Designing a minibinder for a Chitinophaga FHA domain

A methionine, with its flexible, oily side chain, sits on a strand of the target amid both hydrophobic and polar neighbors. The target is an FHA domain-containing protein from Chitinophaga, possibly just one domain of it, and the binder is a helical miniprotein of 74 residues. All structures and binding effects described here come from computation, with nothing measured in a laboratory.

Target sequence: MEKIATPIGIRLTNKVTNRYFELKFFNAAHFGREKMGKSIFNDNSISRNHCMIKLIKDDYWVVDVGSTYGTFVEVDGEDIACTSLVQLQNGGTLKLATIPFLVEYIY

Starting binder: MTEKERLIARFNRNFDKLVDRVGLGGNNASPEERRLFRTLYDLWVAIMDGDAAAARRYAEEFERRLAALEEADQ

The predicted pose of the binder on its target:
Amino acid sequence: MEKIATPIGIRLTNKVTNRYFELKFFNAAHFGREKMGKSIFNDNSISRNHCMIKLIKDDYWVVDVGSTYGTFVEVDGEDIACTSLVQLQNGGTLKLATIPFLVEYIY
Amino acid sequence: MTEKERLIARFNRNFDKLVDRVGLGGNNASPEERRLFRTLYDLWVAIMDGDAAAARRYAEEFERRLAALEEADQ
């Protein structure tokens, strides 16, 4: 029997700089320049409060909350605008504005 | 339970209601549904800032707007 564990957090690694941000033990939280810190970004295009990430069952979902340049999830080379809830894939890519982050679930 | 804990519970319940309404796997919220996601964000920020009065106002706004959408669906 194969079981899928519920993650306890998320790691977002900036794919350009290799710096990362982790948050654990949350159901929902805002993400953006203020929360993640300026050192994780290589420009200031990311809004202070850019998106919200919510745990639903065993997966994280993201929605944009009025960012200047948008929130996107990359699927098969295409950017999906997060104007509603969009699923984050473990091992997938989240873009805050144009900045790509590797998404990793923490168990 | 503290008022902050009650407000966080209210936030989570309201977020869950909006999830139920918009469904999972859709990528286009209506303009009003987008406004509801923003109101949830404003509620969360008010809670984290310790501004319980603002948090209650945002929660009431969310609840009023969602109820209006549900009524309009009839």
């Amino acid at each position: 029997m194969e079981k899928i564990a519920t993650p306890i957090g998320i790691r977002l690694t900036n794919k350009v700089t290799n710096r990362y941000f982790e948050l654990k033990f949350f159901n929902a939280a805002h993400f953006g320049r203020e929360k993640m810190g300026k050192s994780i970004f290589n420009d200031n295009s990311i809004s202070r409060n850019h998106c919200m990430i919510k745990l639903i069952k065993d997966d994280y979902w993201v929605v944009d909350v009025g960012s200047t340049y948008g929130t996107f999830v990359e699927v098969d080379g295409e950017d999906i605008a997060c104007t509603s809830l969009v699923q984050l894939q473990n091992g997938g890519t989240l873009k805050l504005a144009t900045i790509p982050f590797l998404v990793e679930y923490i168990y | 339970m503290t008022e902050k804990e009650r407000l966080i519970a209210r936030f989570n319940r309201n977020f869950d209601k909006l999830v139920d309404r918009v469904g999972l796997g859709g990528n286009n919220a209506s303009p009003e549904e987008r406004r509801l996601f923003r109101t949830l964000y404003d509620l969360w920020v008010a809670i984290m800032d310790g501004d319980a009065a603002a948090a209650r106002r945002y929660a009431e706004e969310f609840e009023r707007r969602l109820a209006a959408l549900e009524e309009a669906d009839q």

Each variant makes one replacement in the binder and is compared with the running best, initially the starting design.

Problem: Phe37, in the binder's second helix, rests against the target's Val63 and Leu85. What does F37S do?

Solution: The variant scores far below the running best and has no reliable docked position. Small, polar serine probably leaves this hydrophobic patch uncovered.

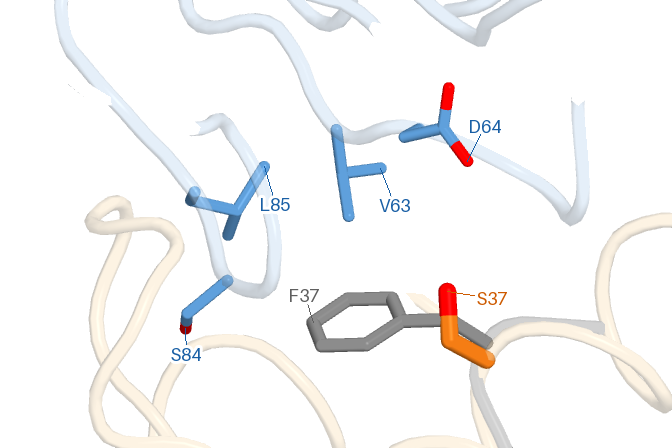
F37S laid onto the earlier pose near the target's Val63 and Leu85, with the old side chain gray, the new one orange and target residues blue. Only one of the repeated predictions is pictured each time, with dashes for its possible hydrogen bonds; the text goes by what most predictions agree on, which may be fewer bonds.

Problem: Ala29, in a binder loop, lies against the target's Ser84. How does A29E fare?

Solution: It is expected to hurt badly, and the binder's placement becomes uncertain. The spot may lack room for a longer, charged side chain.

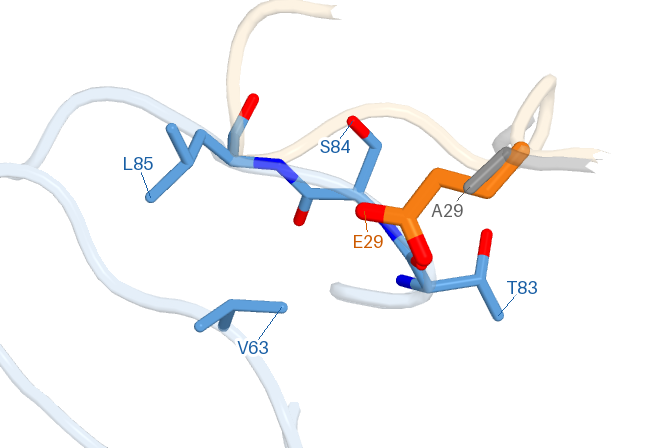
A29E overlaid on the earlier pose, with the target's Thr83, Ser84 and Leu85.

Problem: What if F37L puts leucine in place of the binder's ring on the target's Val63 and Leu85?

Solution: Predicted binding is much weaker, with no dependable pose. Leucine is hydrophobic too, so the ring's size or flat shape seems to matter.

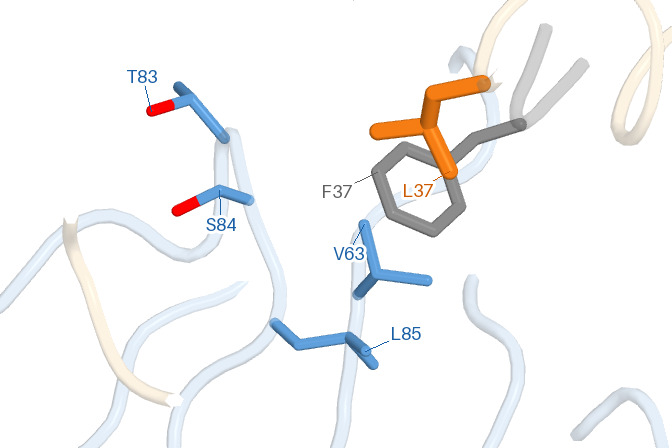
F37L beside the target's Val63 and Leu85.

Problem: The binder's loop residue Leu24 touches Ile56 and Trp61 of the target. What follows from L24I?

Solution: This variant scores below the running best, and its docking is unresolved. Isoleucine branches nearer the backbone, which may alter the loop or its fit against these side chains.

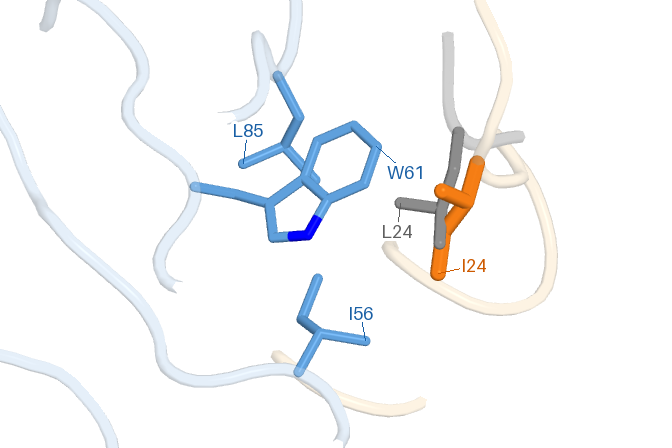
L24I with the target's Ile56, Trp61 and Leu85.

Problem: Trp44, in the binder's second helix, contacts the target's Met52. What is the effect of W44M?

Solution: The variant is predicted to bind far more tightly and becomes the running best. Met44 keeps the contact with Met52 and also reaches the target's Ala28, Ala29 and His30, while the binder's Arg38 gains contact with the target's Asn49. A slim, flexible chain probably settles against these strands more readily than a rigid double ring.

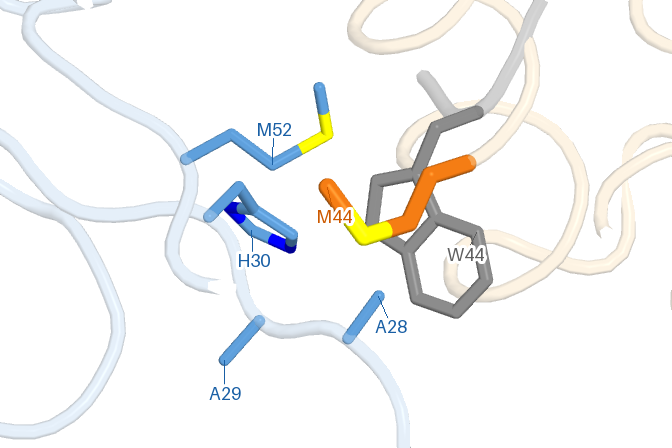
W44M among the target's Ala28, Ala29, His30 and Met52.

Problem: With Met44 carried forward, the neighboring Val45 of the binder leans on the target's His30. What happens with V45A?

Solution: It scores far below the running best. Ala45 makes no lasting contact, and the binder's Met44 loses the target's Ala28, Ala29 and His30. Valine apparently helps seat this whole stretch of helix.

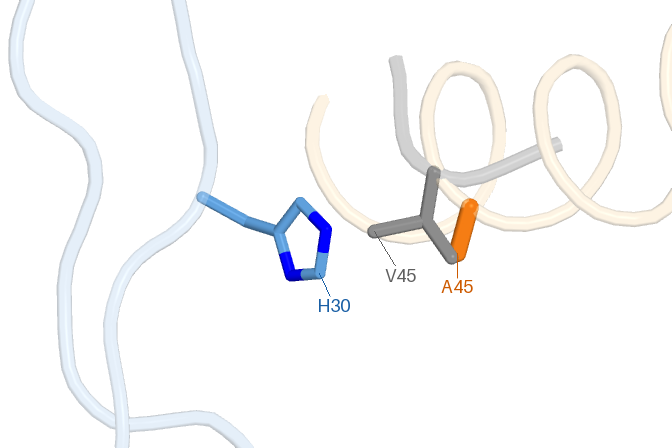
V45A next to the target's His30.

Problem: F37M offers the target's Val63 and Leu85 a methionine instead of the binder's phenylalanine. How does it compare?

Solution: The replacement is expected to hurt greatly, and no clear binding arrangement emerges. As with leucine, an oily chain seems a poor substitute for the broad ring.

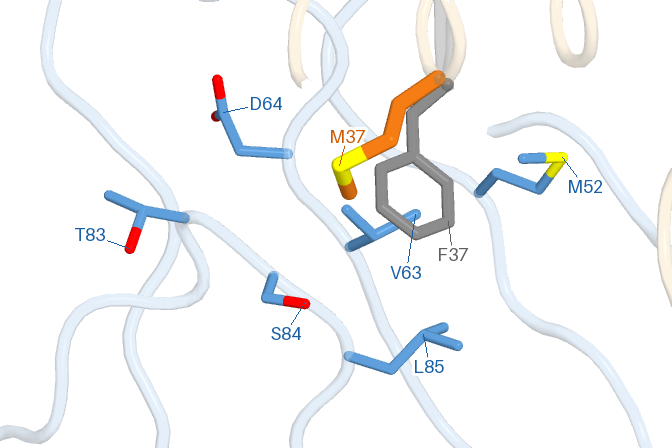
F37M superimposed on the earlier pose, near the target's Met52, Val63 and Leu85.

Problem: Arg38, in the binder's second helix, touches the target's Asn49 and Val65 and hydrogen-bonds to the Val65 backbone. What does R38I change?

Solution: The variant is predicted to bind much more weakly and cannot be placed with confidence. Isoleucine's side chain cannot donate that hydrogen bond, a likely part of the cost.

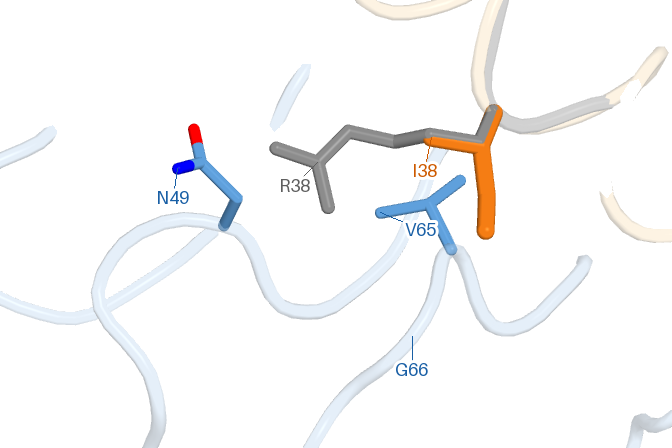
R38I laid onto the earlier pose, with the target's Asn49, Val65 and Gly66.

Problem: Phe15, in the binder's first helix, sits against the target's Met52, Lys54 and Leu85. What comes of F15K?

Solution: It scores far below the running best, without a settled pose. Lysine removes the ring and would bring a positive charge near the target's Lys54, both plausibly unfavorable.

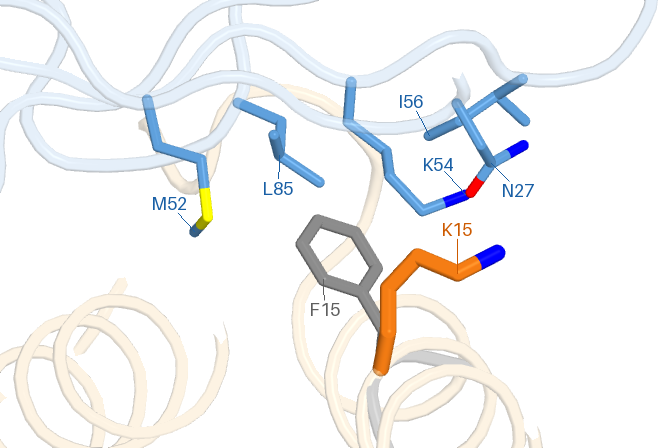
F15K overlaid on the earlier pose, near the target's Met52, Lys54 and Leu85.

Problem: How does F15I do, presenting isoleucine where the binder's ring meets the target's Met52, Lys54 and Leu85?

Solution: It is expected to hurt severely, leaving the docking uncertain. No charge is added here, which points to the lost ring as a problem in itself.

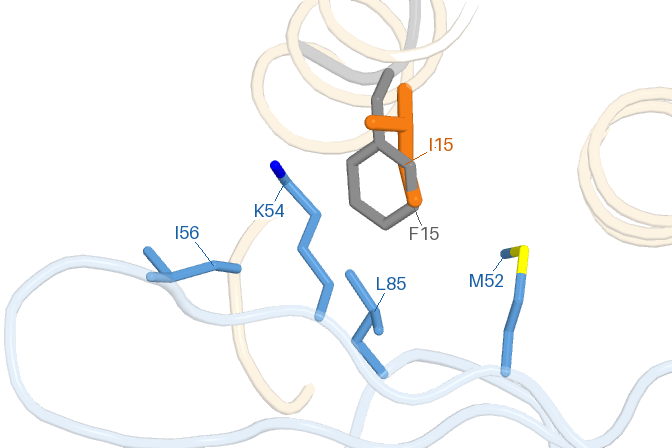
F15I facing the target's Met52, Lys54 and Leu85.

Problem: Arg34, in the binder's second helix, lies along the target's Thr83. What is the result of R34N?

Solution: Predicted binding is far weaker. Asn34 only grazes Thr83, suggesting that arginine's length is needed to reach this loop.

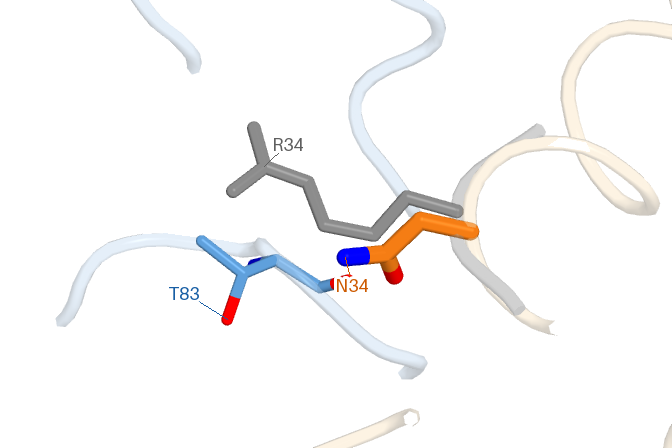
R34N near the target's Thr83.

Problem: What if F37R swaps the binder's ring on the target's Val63 and Leu85 for arginine?

Solution: The variant scores far below the running best and yields no trustworthy pose. Arginine is large and has a flat tip, but its charge probably suits this oily patch poorly.

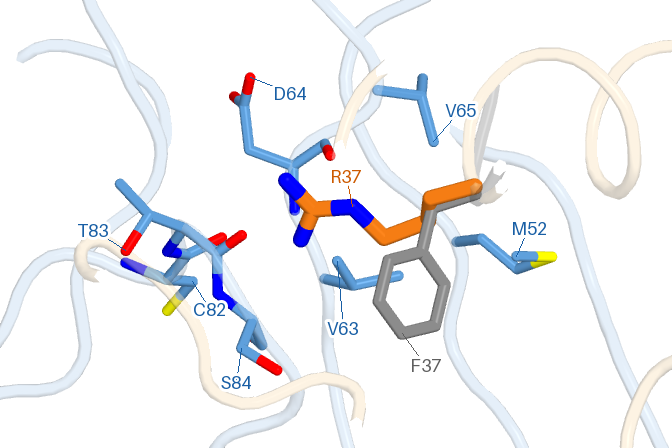
F37R superimposed on the earlier pose, with the target's Met52, Val63 and Asp64.

Problem: F15Y adds a hydroxyl to the binder's ring beside the target's Met52, Lys54 and Leu85. What does that do?

Solution: It is expected to hurt a great deal, and the pose is left in doubt. Being aromatic is apparently not enough; the hydroxyl may find neither room nor a partner.

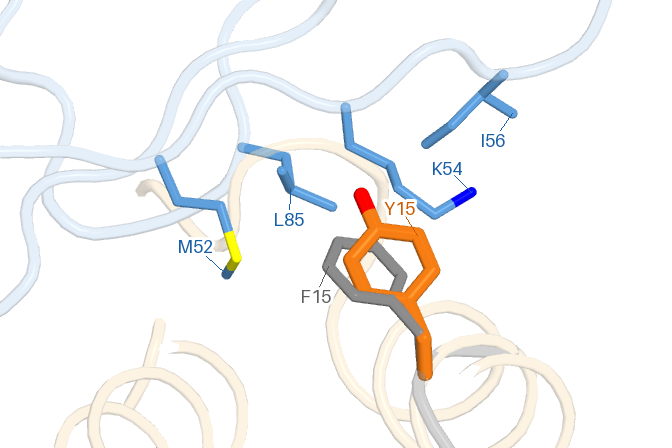
F15Y laid onto the earlier pose, beside the target's Met52, Lys54 and Leu85.

Problem: And F15W, which enlarges the binder's ring against the target's Met52, Lys54 and Leu85?

Solution: The variant is predicted to bind much more weakly. Trp15 touches the same residues, and the binder's Met48 even gains contact with the target's His30, so the contacts do not explain the drop.

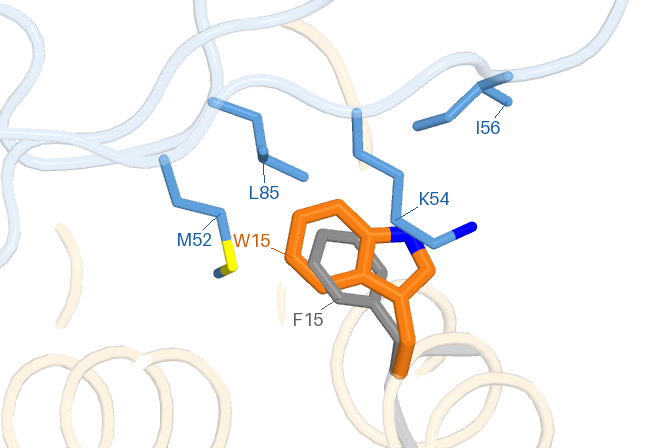
F15W against the target's Met52, Lys54 and Leu85.

Problem: Where does F15L stand, with leucine replacing the binder's ring on the target's Met52, Lys54 and Leu85?

Solution: It scores far below the running best, with no reliable placement. Since smaller, larger and more polar side chains all lose here, the site seems to demand phenylalanine's particular shape.

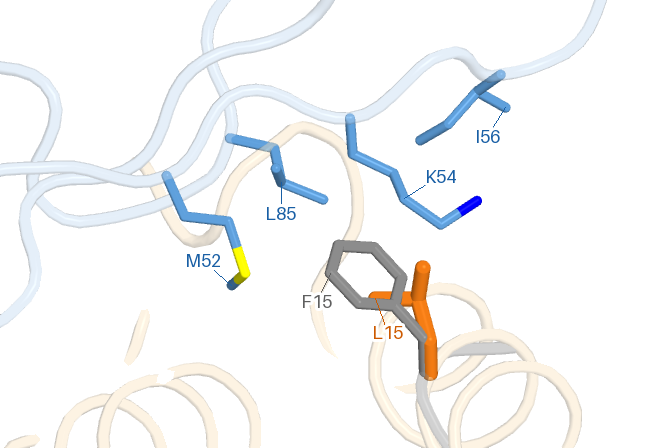
F15L overlaid on the earlier pose, with the target's Met52, Lys54 and Leu85.

Problem: R34T puts threonine where the binder's arginine contacts the target's Thr83. How does it turn out?

Solution: It is expected to hurt, though less than asparagine does. Thr34 merely brushes Thr83, again suggesting too short a reach. The binder's Met48 gains contact with the target's His30, but whether that softens the loss is unclear.

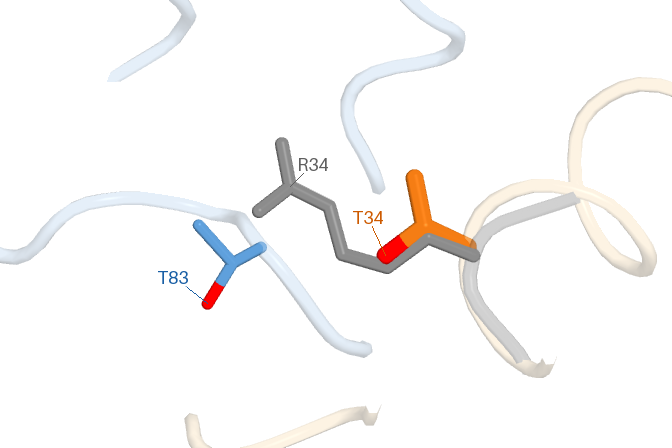
R34T near the target's Thr83.

Problem: Val19, in the binder's first helix, now only skims the target's Ile56 and Leu85. What happens with V19E?

Solution: The variant is predicted to bind far more weakly, and its position on the target is uncertain. Even at a light contact, a charge beside hydrophobic side chains may be costly.

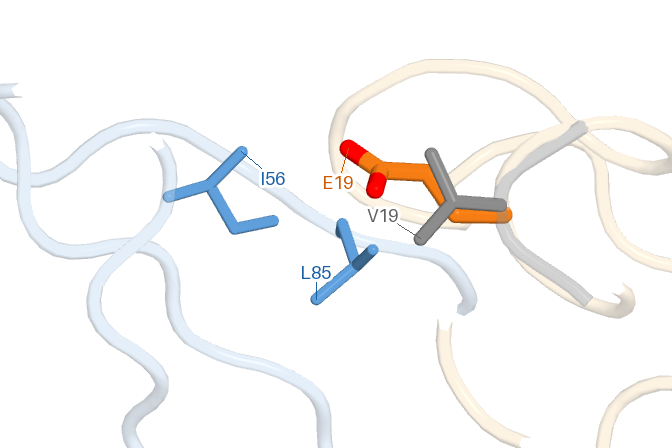
V19E superimposed on the earlier pose, near the target's Ile56 and Leu85.

Problem: Asn12, in the binder's first helix, makes faint contact with the target's Asn27 and Lys54. What does N12E do?

Solution: It scores above the running best and takes its place. Glu12 forms a salt bridge with Lys54, and pairing these opposite charges is the likely source of the gain.

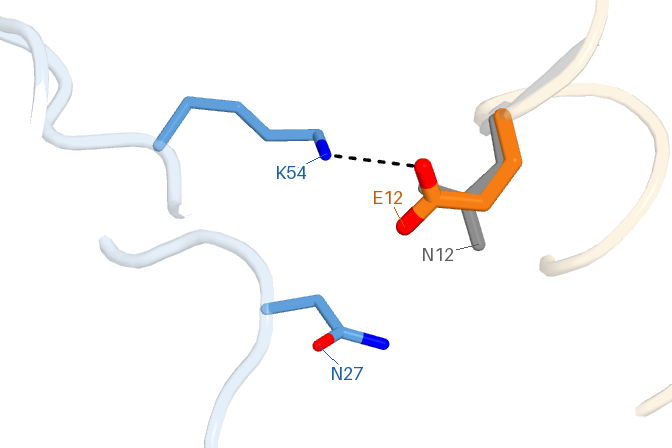
N12E with the target's Asn27 and Lys54.

The best design overall carries W44M and N12E. It scores far above the starting design, and its interface is predicted with confidence.

Final binder: MTEKERLIARFERNFDKLVDRVGLGGNNASPEERRLFRTLYDLMVAIMDGDAAAARRYAEEFERRLAALEEADQ

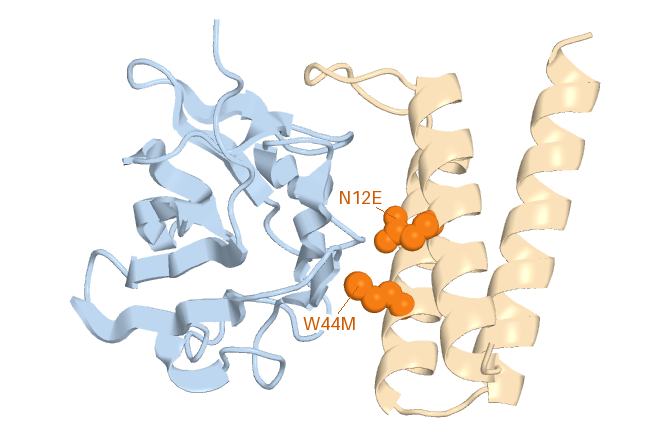
The final complex, with the target pale blue, the binder pale orange and the side chains that differ from the start as orange spheres.

For this target, the predictions favor a closely fitted hydrophobic center. They call for phenylalanine at binder position 15, against the target's Met52, Lys54 and Leu85, and at 37, against Val63 and Leu85. Flexible methionine at binder position 44 covers the target's Ala28 to His30 and Met52, supported by valine at 45. The binder's Phe11 and Tyr41 also contact Met52, and Tyr41 hydrogen-bonds to the target's Asn49, though neither is varied here.

Around that center, the predictions favor binder residues with the right reach: glutamate at 12 for the target's Lys54, arginine at 34 for Thr83, arginine at 38 for the Val65 backbone, and leucine at 24 for Ile56 and Trp61. They argue against replacing Phe15 or Phe37 in the binder, even with similar residues, and against bulky tryptophan at 44, shorter side chains at 34, 38 or 45, and glutamate at 19 or 29.